Researcher: The site features an arginine projecting from a helix that also exposes glutamate, isoleucine and leucine. The target is a DUF721 domain-containing protein from the Patescibacteria group.

Target sequence: MMFSMKDLLPDSLRRAHITEQVAIVRALEGANRAIAQALPAGHGGDARAVSLREGTITVACLNSPAMHVISRKEIELVTAALREAPKADIRHVRVRLVQRLGGGDDVIE

Starting nanobody: QVQLVESGGGLVQAGGSLRLSCAASGFIDIFSIFYWYRQAPGKEREWVAAILQLNGLTRYADSVKGRFTISRDNAKNTVYLQMNSLKPEDTAVYYCNVKLFLPGSATEDYWGQGTQVTVSA

The two are predicted to dock like this:
């Protein structure tokens, strides 16, 4: 019987991996609440935090006005994310222009 | 609920230095962000610097990067702006601002009354 790589990990490493994944999810939820509050009424769907990697939250934006708003809110978004995941490595926000957010499938870059 | 008092402004010759202080009273938690803003006569208020209380993360406007340093003293509940290599275009009223991140994604902003900085040629 073949064991998966997860089955071979010590319990402490497996718990650390799960804890990191939960922290990423929580951080992005915090960033997304801050994004919704930062955008004008009716435009809360024009941007979404989609990933956290190597200290950087990537925010996908549908248009230049949303990119402009989000770019000016870097430390606020970082702070909102850290409030949900205080031990996470979160230091930067990067914005990217995308064609759609509906399925969450496409990021231009 | 939160009161901010700026101090340390004054008149200084170009190339000189000043250190501004912002003393905070009231409830401040580790998720607060302190900002310095400035406003010259007839111009819009502009952001200068920010510091996150949780971990000391700092950010600066391009116009002041390398010349200004924001710092904090948690024991005194005070934030500082060290301004070096001052230029006449740095002349403005400098404002301290704190943003609190409350439960439920609510935020509150508090502002000081400002301190005048004048840099002569």
């Amino acid at each position: 019987m073949m064991f998966s790589m997860k089955d071979l990990l010590p319990d402490s490493l497996r718990r650390a991996h799960i804890t990191e994944q939960v922290a990423i999810v929580r951080a992005l939820e915090g960033a997304n609440r801050a994004i919704a509050q930062a955008l004008p009424a009716g435009h809360g769907g024009d941007a979404r935090a989609v990933s956290l990697r190597e200290g950087t939250i990537t925010v996908a934006c549908l248009n230049s006005p949303a990119m402009h708003v989000i770019s000016r809110k870097e430390i606020e978004l970082v702070t909102a994310a850290l409030r949900e995941a205080p031990k996470a490595d979160i230091r930067h926000v990067r914005v990217r222009l995308v064609q759609r957010l509906g399925g969450g499938d496409d990021v231009i870059e | 609920q939160v009161q901010l008092v700026e101090s340390g402004g004054g008149l200084v010759q170009a190339g000189g230095s000043l250190r501004l202080s912002c003393a905070a009273s009231g409830f401040i938690d580790i998720f607060s962000i302190f900002y310095w803003y400035r406003q010259a006569p007839g111009k819009e208020r502009e952001w200068v610097a920010a510091i996150l209380q949780l971990n000391g993360l700092t950010r600066y406007a391009d116009s002041v990067k390398g010349r200004f340093t924001i710092s904090r003293d948690n024991a005194k509940n005070t934030v500082y702006l060290q301004m070096n290599s001052l230029k006449p275009e740095d002349t403005a009223v400098y404002y301290c601002n704190v943003k609190l991140f409350l439960p439920g994604s609510a935020t509150e902003d508090y502002w000081g009354q400002g301190t005048q900085v004048t840099v002569s040629a």

Modeller: All structures and binding changes here are predictions, not measurements. Numbering is sequential along each chain. Mutations are always in the nanobody, and the residues they touch are the target's.

Researcher: Take L52→I in CDR2 with F101→E, L102→Y and S105→W in CDR3. L52 touches T79, F101 meets E76, T79 and R83, L102 grazes R83, and S105 hydrogen-bonds to R33 and Q37. Would skipping this variant mean missing a better binder?

Modeller: No, predicted binding declines sharply, with no reliable pose. Glutamate near the target's E76 may be repelled, though no mutation is isolated.

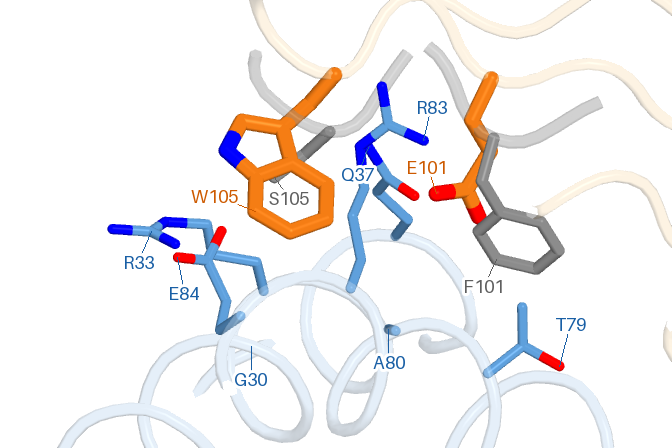
S105→W and F101→E near target R33, Q37, T79 and R83, with old side chains gray, new ones orange and target residues blue. Dashes in these pictures mark polar contacts in a single prediction; the text follows the consensus of the predictions, so the two can differ.

Researcher: F31 in CDR1 rests on R83, while L57 in CDR2 brushes I75, V78 and R91. Do F31→N and L57→F favour complex formation or disfavour it?

Modeller: It is strongly disfavoured in the prediction, and placement is uncertain. Asparagine probably covers the arginine less well than a ring does.

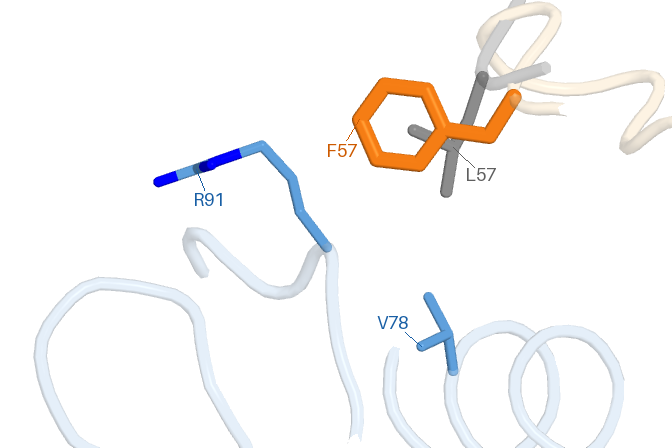
L57→F beside target V78 and R91.

Researcher: F31's neighbour I33 sits against I75, E76 and T79. Are F31→M and I33→T tolerated without loss of affinity?

Modeller: No, much predicted affinity is lost, and no dependable pose emerges. Flexible methionine and smaller, polar threonine may loosen the packing.

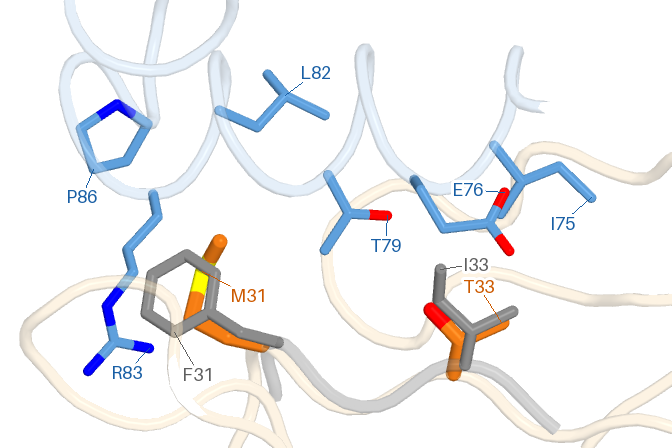
F31→M and I33→T near target I75, T79 and R83.

Researcher: R59 in CDR2 salt-bridges E74 and hydrogen-bonds to H92 and the R91 backbone. Is R59→L, with I33→K at the helix contact, a help, a hindrance or neither?

Modeller: A major predicted hindrance, leaving the pose unresolved. Burying lysine is probably costly, and leucine cannot make those polar bonds.

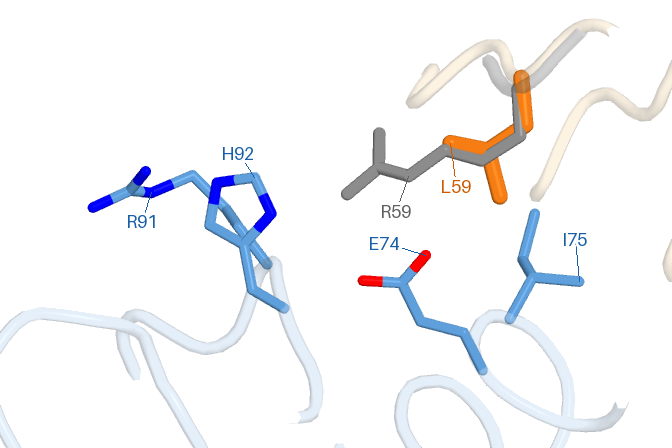
R59→L laid onto the earlier pose, near target E74, R91 and H92.

Researcher: Classify F31→W and I33→L, at those helix contacts, plus P103→N and A106→Y in CDR3. P103 skims R83 and A106 has no steady partner. Enhancing, neutral or detrimental?

Modeller: Highly detrimental, as modelled, without a trustworthy pose. Both CDR1 replacements stay hydrophobic, so shape may matter, as may proline's stiffness.

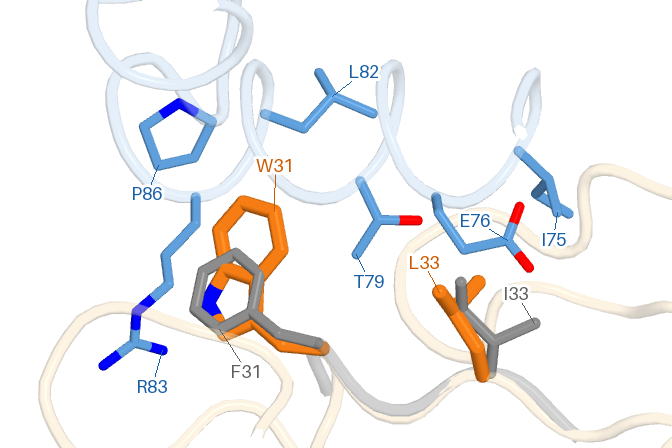
F31→W and I33→L laid onto the earlier pose, near target I75, T79 and R83.

Researcher: L54 in CDR2 leans on L82. Is binding diminished by L54→T, with F31→Y and P103→S near R83, and R59→P at the E74 bridge?

Modeller: Yes, predicted binding is greatly diminished, with no clear placement. Threonine offers less nonpolar surface, and proline may distort the strand.

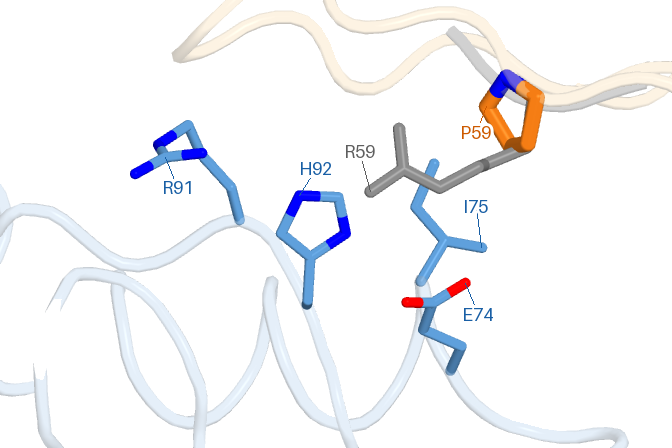
R59→P laid onto the earlier pose, near target E74, R91 and H92.

Researcher: Y35 in CDR1 lies against E76 and hydrogen-bonds to it. Would omitting Y35→D, paired with S105→Y at the R33 and Q37 contact, cost me a better binder?

Modeller: No, expected binding falls steeply and the pose is doubtful. Aspartate could repel E76, and tyrosine could crowd R33.

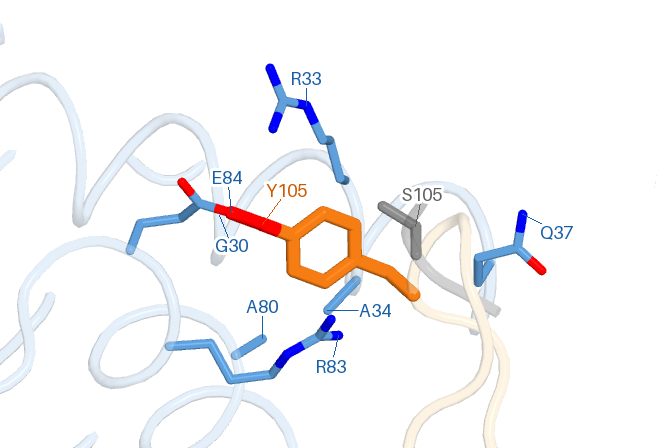
S105→Y near target R33, A34 and Q37.

Researcher: I51 in CDR2 just reaches I75, and F101 covers E76 and T79. Is the complex favoured or disfavoured by I51→P with F101→Q?

Modeller: Heavily disfavoured in the model, with no convincing pose. Proline may disrupt backbone hydrogen bonding, while glutamine gives up nonpolar surface.

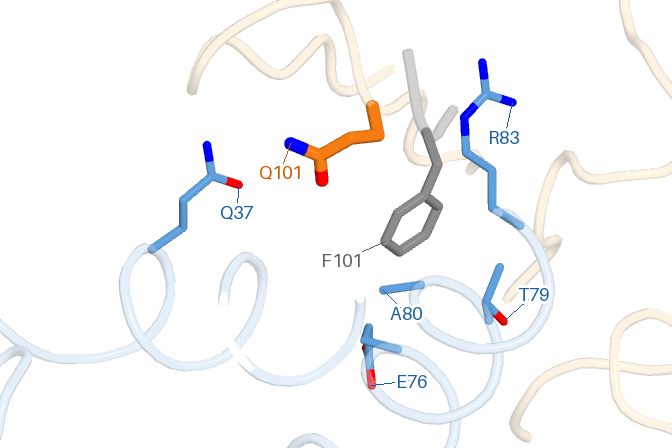
F101→Q laid onto the earlier pose, near target E76, T79 and A80.

Researcher: Is S105→G tolerated, given serine's hydrogen bonds to R33 and Q37?

Modeller: Yes, and predicted affinity improves, making this the baseline. Glycine loses R33 but keeps the backbone bond to Q37, while F31 gains contact with L82 and P86. A more flexible loop may let the nanobody settle better.

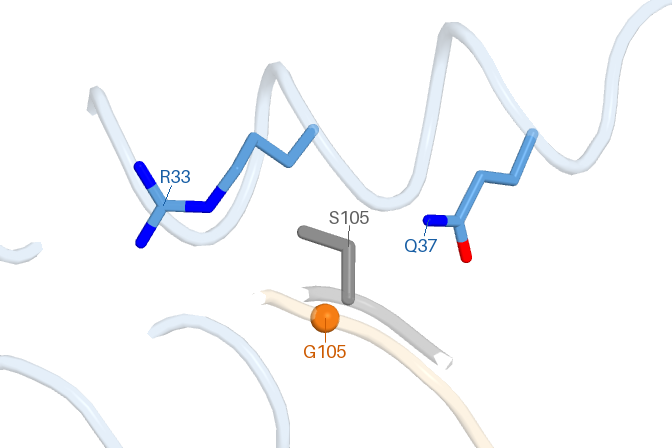
S105→G beside target R33 and Q37.

Researcher: Now F31 covers L82, R83 and P86, F101 covers E76, T79 and A80, P103 meets R83, and G104 grazes R33. Your verdict on F31→D, F101→K, P103→Y and G104→A?

Modeller: A large hindrance to computed binding, with no secure pose. Charging two hydrophobic contact residues is a plausible cause.

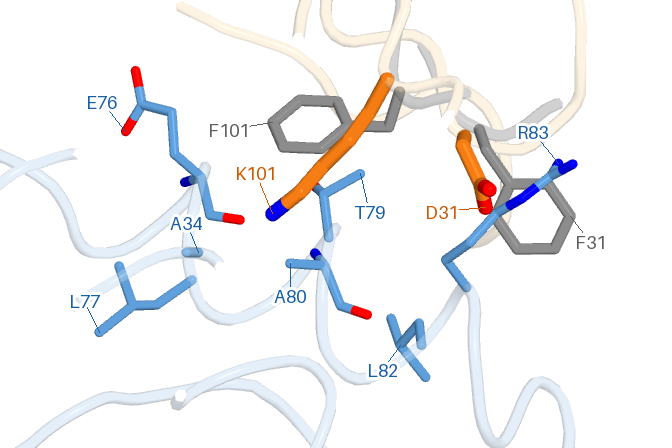
F101→K and F31→D laid onto the earlier pose, near target E76, T79 and R83.

Researcher: How would you classify Y35→E, L52→H, L54→Y and F101→P? Y35 bonds to E76, L52 touches I75 and T79, L54 touches L82, and F101 spans E76, T79 and A80.

Modeller: Severely detrimental in the prediction, and placement is unreliable. All three loops change, so repulsion, crowding or backbone strain could each contribute.

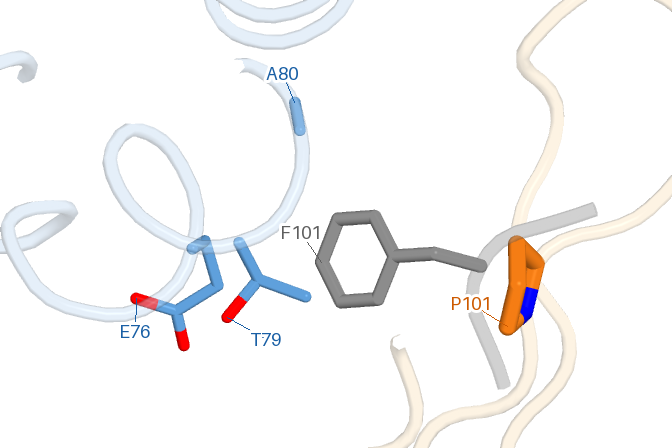
F101→P laid onto the earlier pose, near target E76, T79 and A80.

Researcher: Within CDR3, K99 touches E76, F101 spans that same patch, G104 skims R33 and A106 skims Q37. Do K99→R, F101→I, G104→D and A106→S diminish binding?

Modeller: No, predicted binding is enhanced, and all four join the baseline. R99 salt-bridges E76, despite the target's positive K73 nearby. I101 keeps the packing and bonds to R83 through its backbone, S106 meets Q37, and D104 only brushes R33 and Q37. P103 gains a backbone bond to R33 as G105 loses its bond to Q37. The salt bridge may help, but credit cannot be separated.

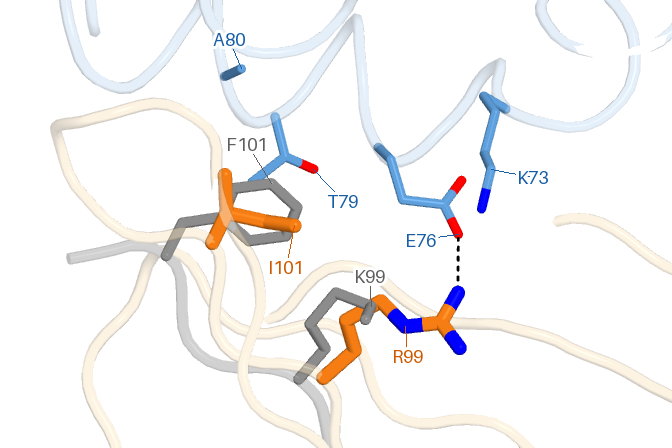
F101→I and K99→R near target K73, E76, T79 and A80.

Researcher: Y35 and R99 now bond to E76, R59 bridges E74, and G105 brushes R33, A34 and Q37. Would passing over Y35→F, R59→I, R99→G and G105→S mean missing a better binder?

Modeller: No, modelled binding is far weaker, with no settled pose. Removing bonds to both glutamates together probably costs too much.

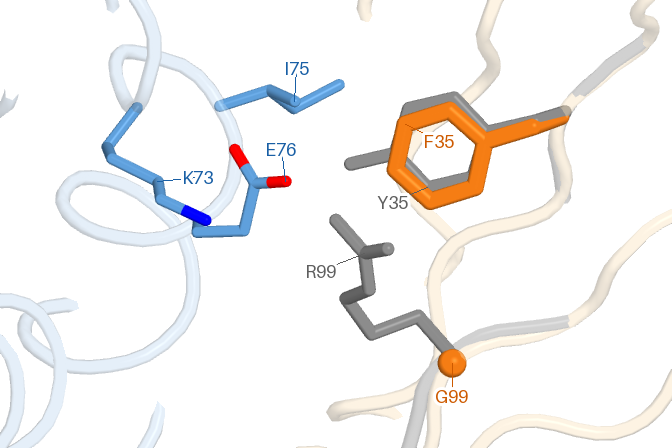
Y35→F and R99→G laid onto the earlier pose, near target K73, I75 and E76.

Researcher: L57 now rests on I75. Does L57→D alone favour or disfavour the complex?

Modeller: It strongly disfavours it, by prediction. Aspartate leaves I75 and merely grazes I90 and R91, while R59 loses its H92 bond. A carboxylate seems poorly suited to this nonpolar patch.

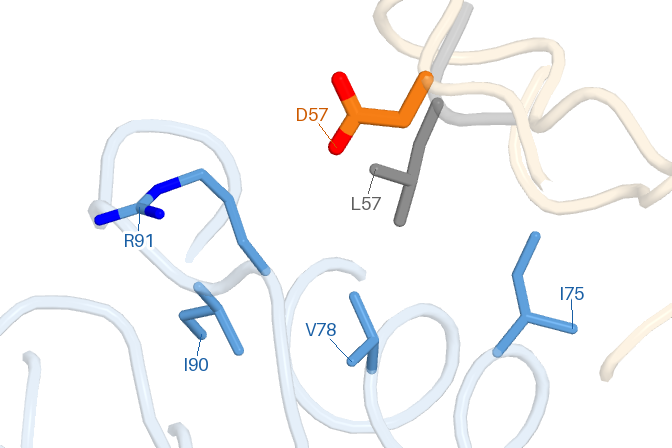
L57→D near target I75, V78, I90 and R91.

Researcher: I101 lies over E76, T79 and A80. Is I101→H tolerated?

Modeller: No, computed affinity drops sharply and the pose becomes uncertain. Phenylalanine and isoleucine both fit here, so histidine's polarity is a likelier problem than its ring.

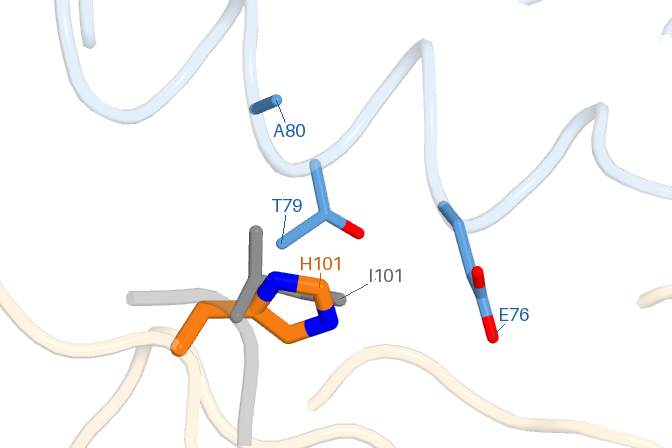
I101→H beside target E76, T79 and A80.

Researcher: F31 currently contacts T79, L82 and R83. Is F31→N by itself a help, a hindrance or neither?

Modeller: A large predicted hindrance. The nanobody adopts a different pose, with N31 touching and hydrogen-bonding to R26. This suggests the phenyl ring helps anchor the original arrangement.

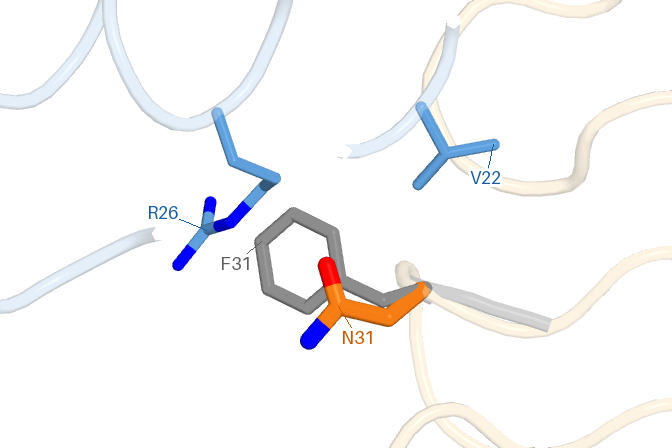
F31→N near target V22 and R26, with the old binder laid onto the new pose.

Researcher: Y35 touches I75 and bonds to E76, while R59 engages E74, R91 and H92. Is Y35→N with R59→Y enhancing, neutral or detrimental?

Modeller: Enhancing for predicted affinity, so both are kept. N35 has no steady partner. Y59 lies against E74 and I75 and retains the R91 backbone bond. Framework W47 reaches I75, L54 reaches P86, and L57 moves from I75 to R91, while L52 releases I75 and T79. Repacking around I75 may outweigh the lost polar bonds, though neither mutation is isolated.

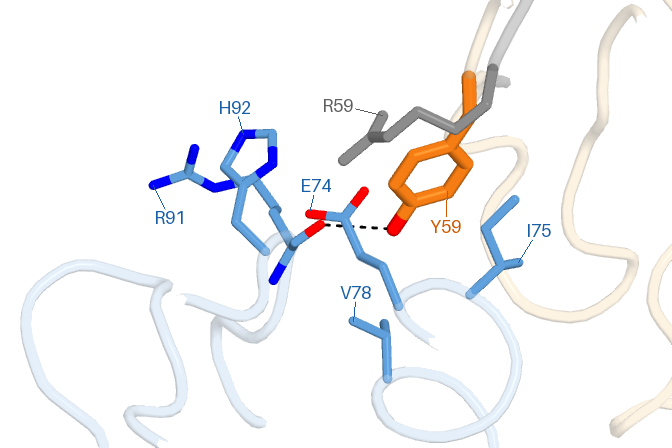
R59→Y near target E74, I75, R91 and H92.

Researcher: Which design is best overall?

Modeller: That one, predicted to bind far better than the start, in a confident pose. It carries Y35→N, R59→Y, K99→R, F101→I, G104→D, S105→G and A106→S.

Final sequence: QVQLVESGGGLVQAGGSLRLSCAASGFIDIFSIFNWYRQAPGKEREWVAAILQLNGLTYYADSVKGRFTISRDNAKNTVYLQMNSLKPEDTAVYYCNVRLILPDGSTEDYWGQGTQVTVSA

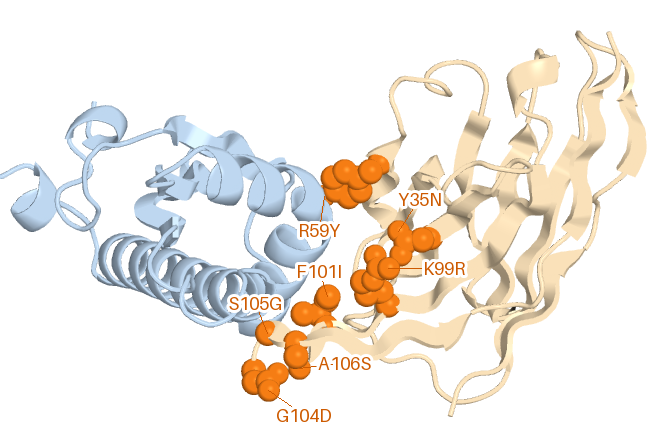
The final complex, target pale blue and binder pale orange, with side chains that differ from the start as orange spheres.

Researcher: What does this target want from a binder?

Modeller: The predictions favour hydrophobic cover along its helix: the nanobody's I33 and I101 around T79, F31 on L82 and R83, L54 on L82 and P86, and W47 and Y59 on I75, with leucine nearby at 57. Around that core, R99 pairs with the target's E76 and D29 with its R83. CDR3 backbone bonds reach R33 and Q37, with glycine preferred to serine at 105.

They argue most directly against asparagine at 31, aspartate at 57 and histidine at 101, each a polar replacement for a hydrophobic contact. Other losses come from combined mutations and say less about any one position: 35 and 59 both change in much weaker variants, yet accept asparagine and tyrosine together.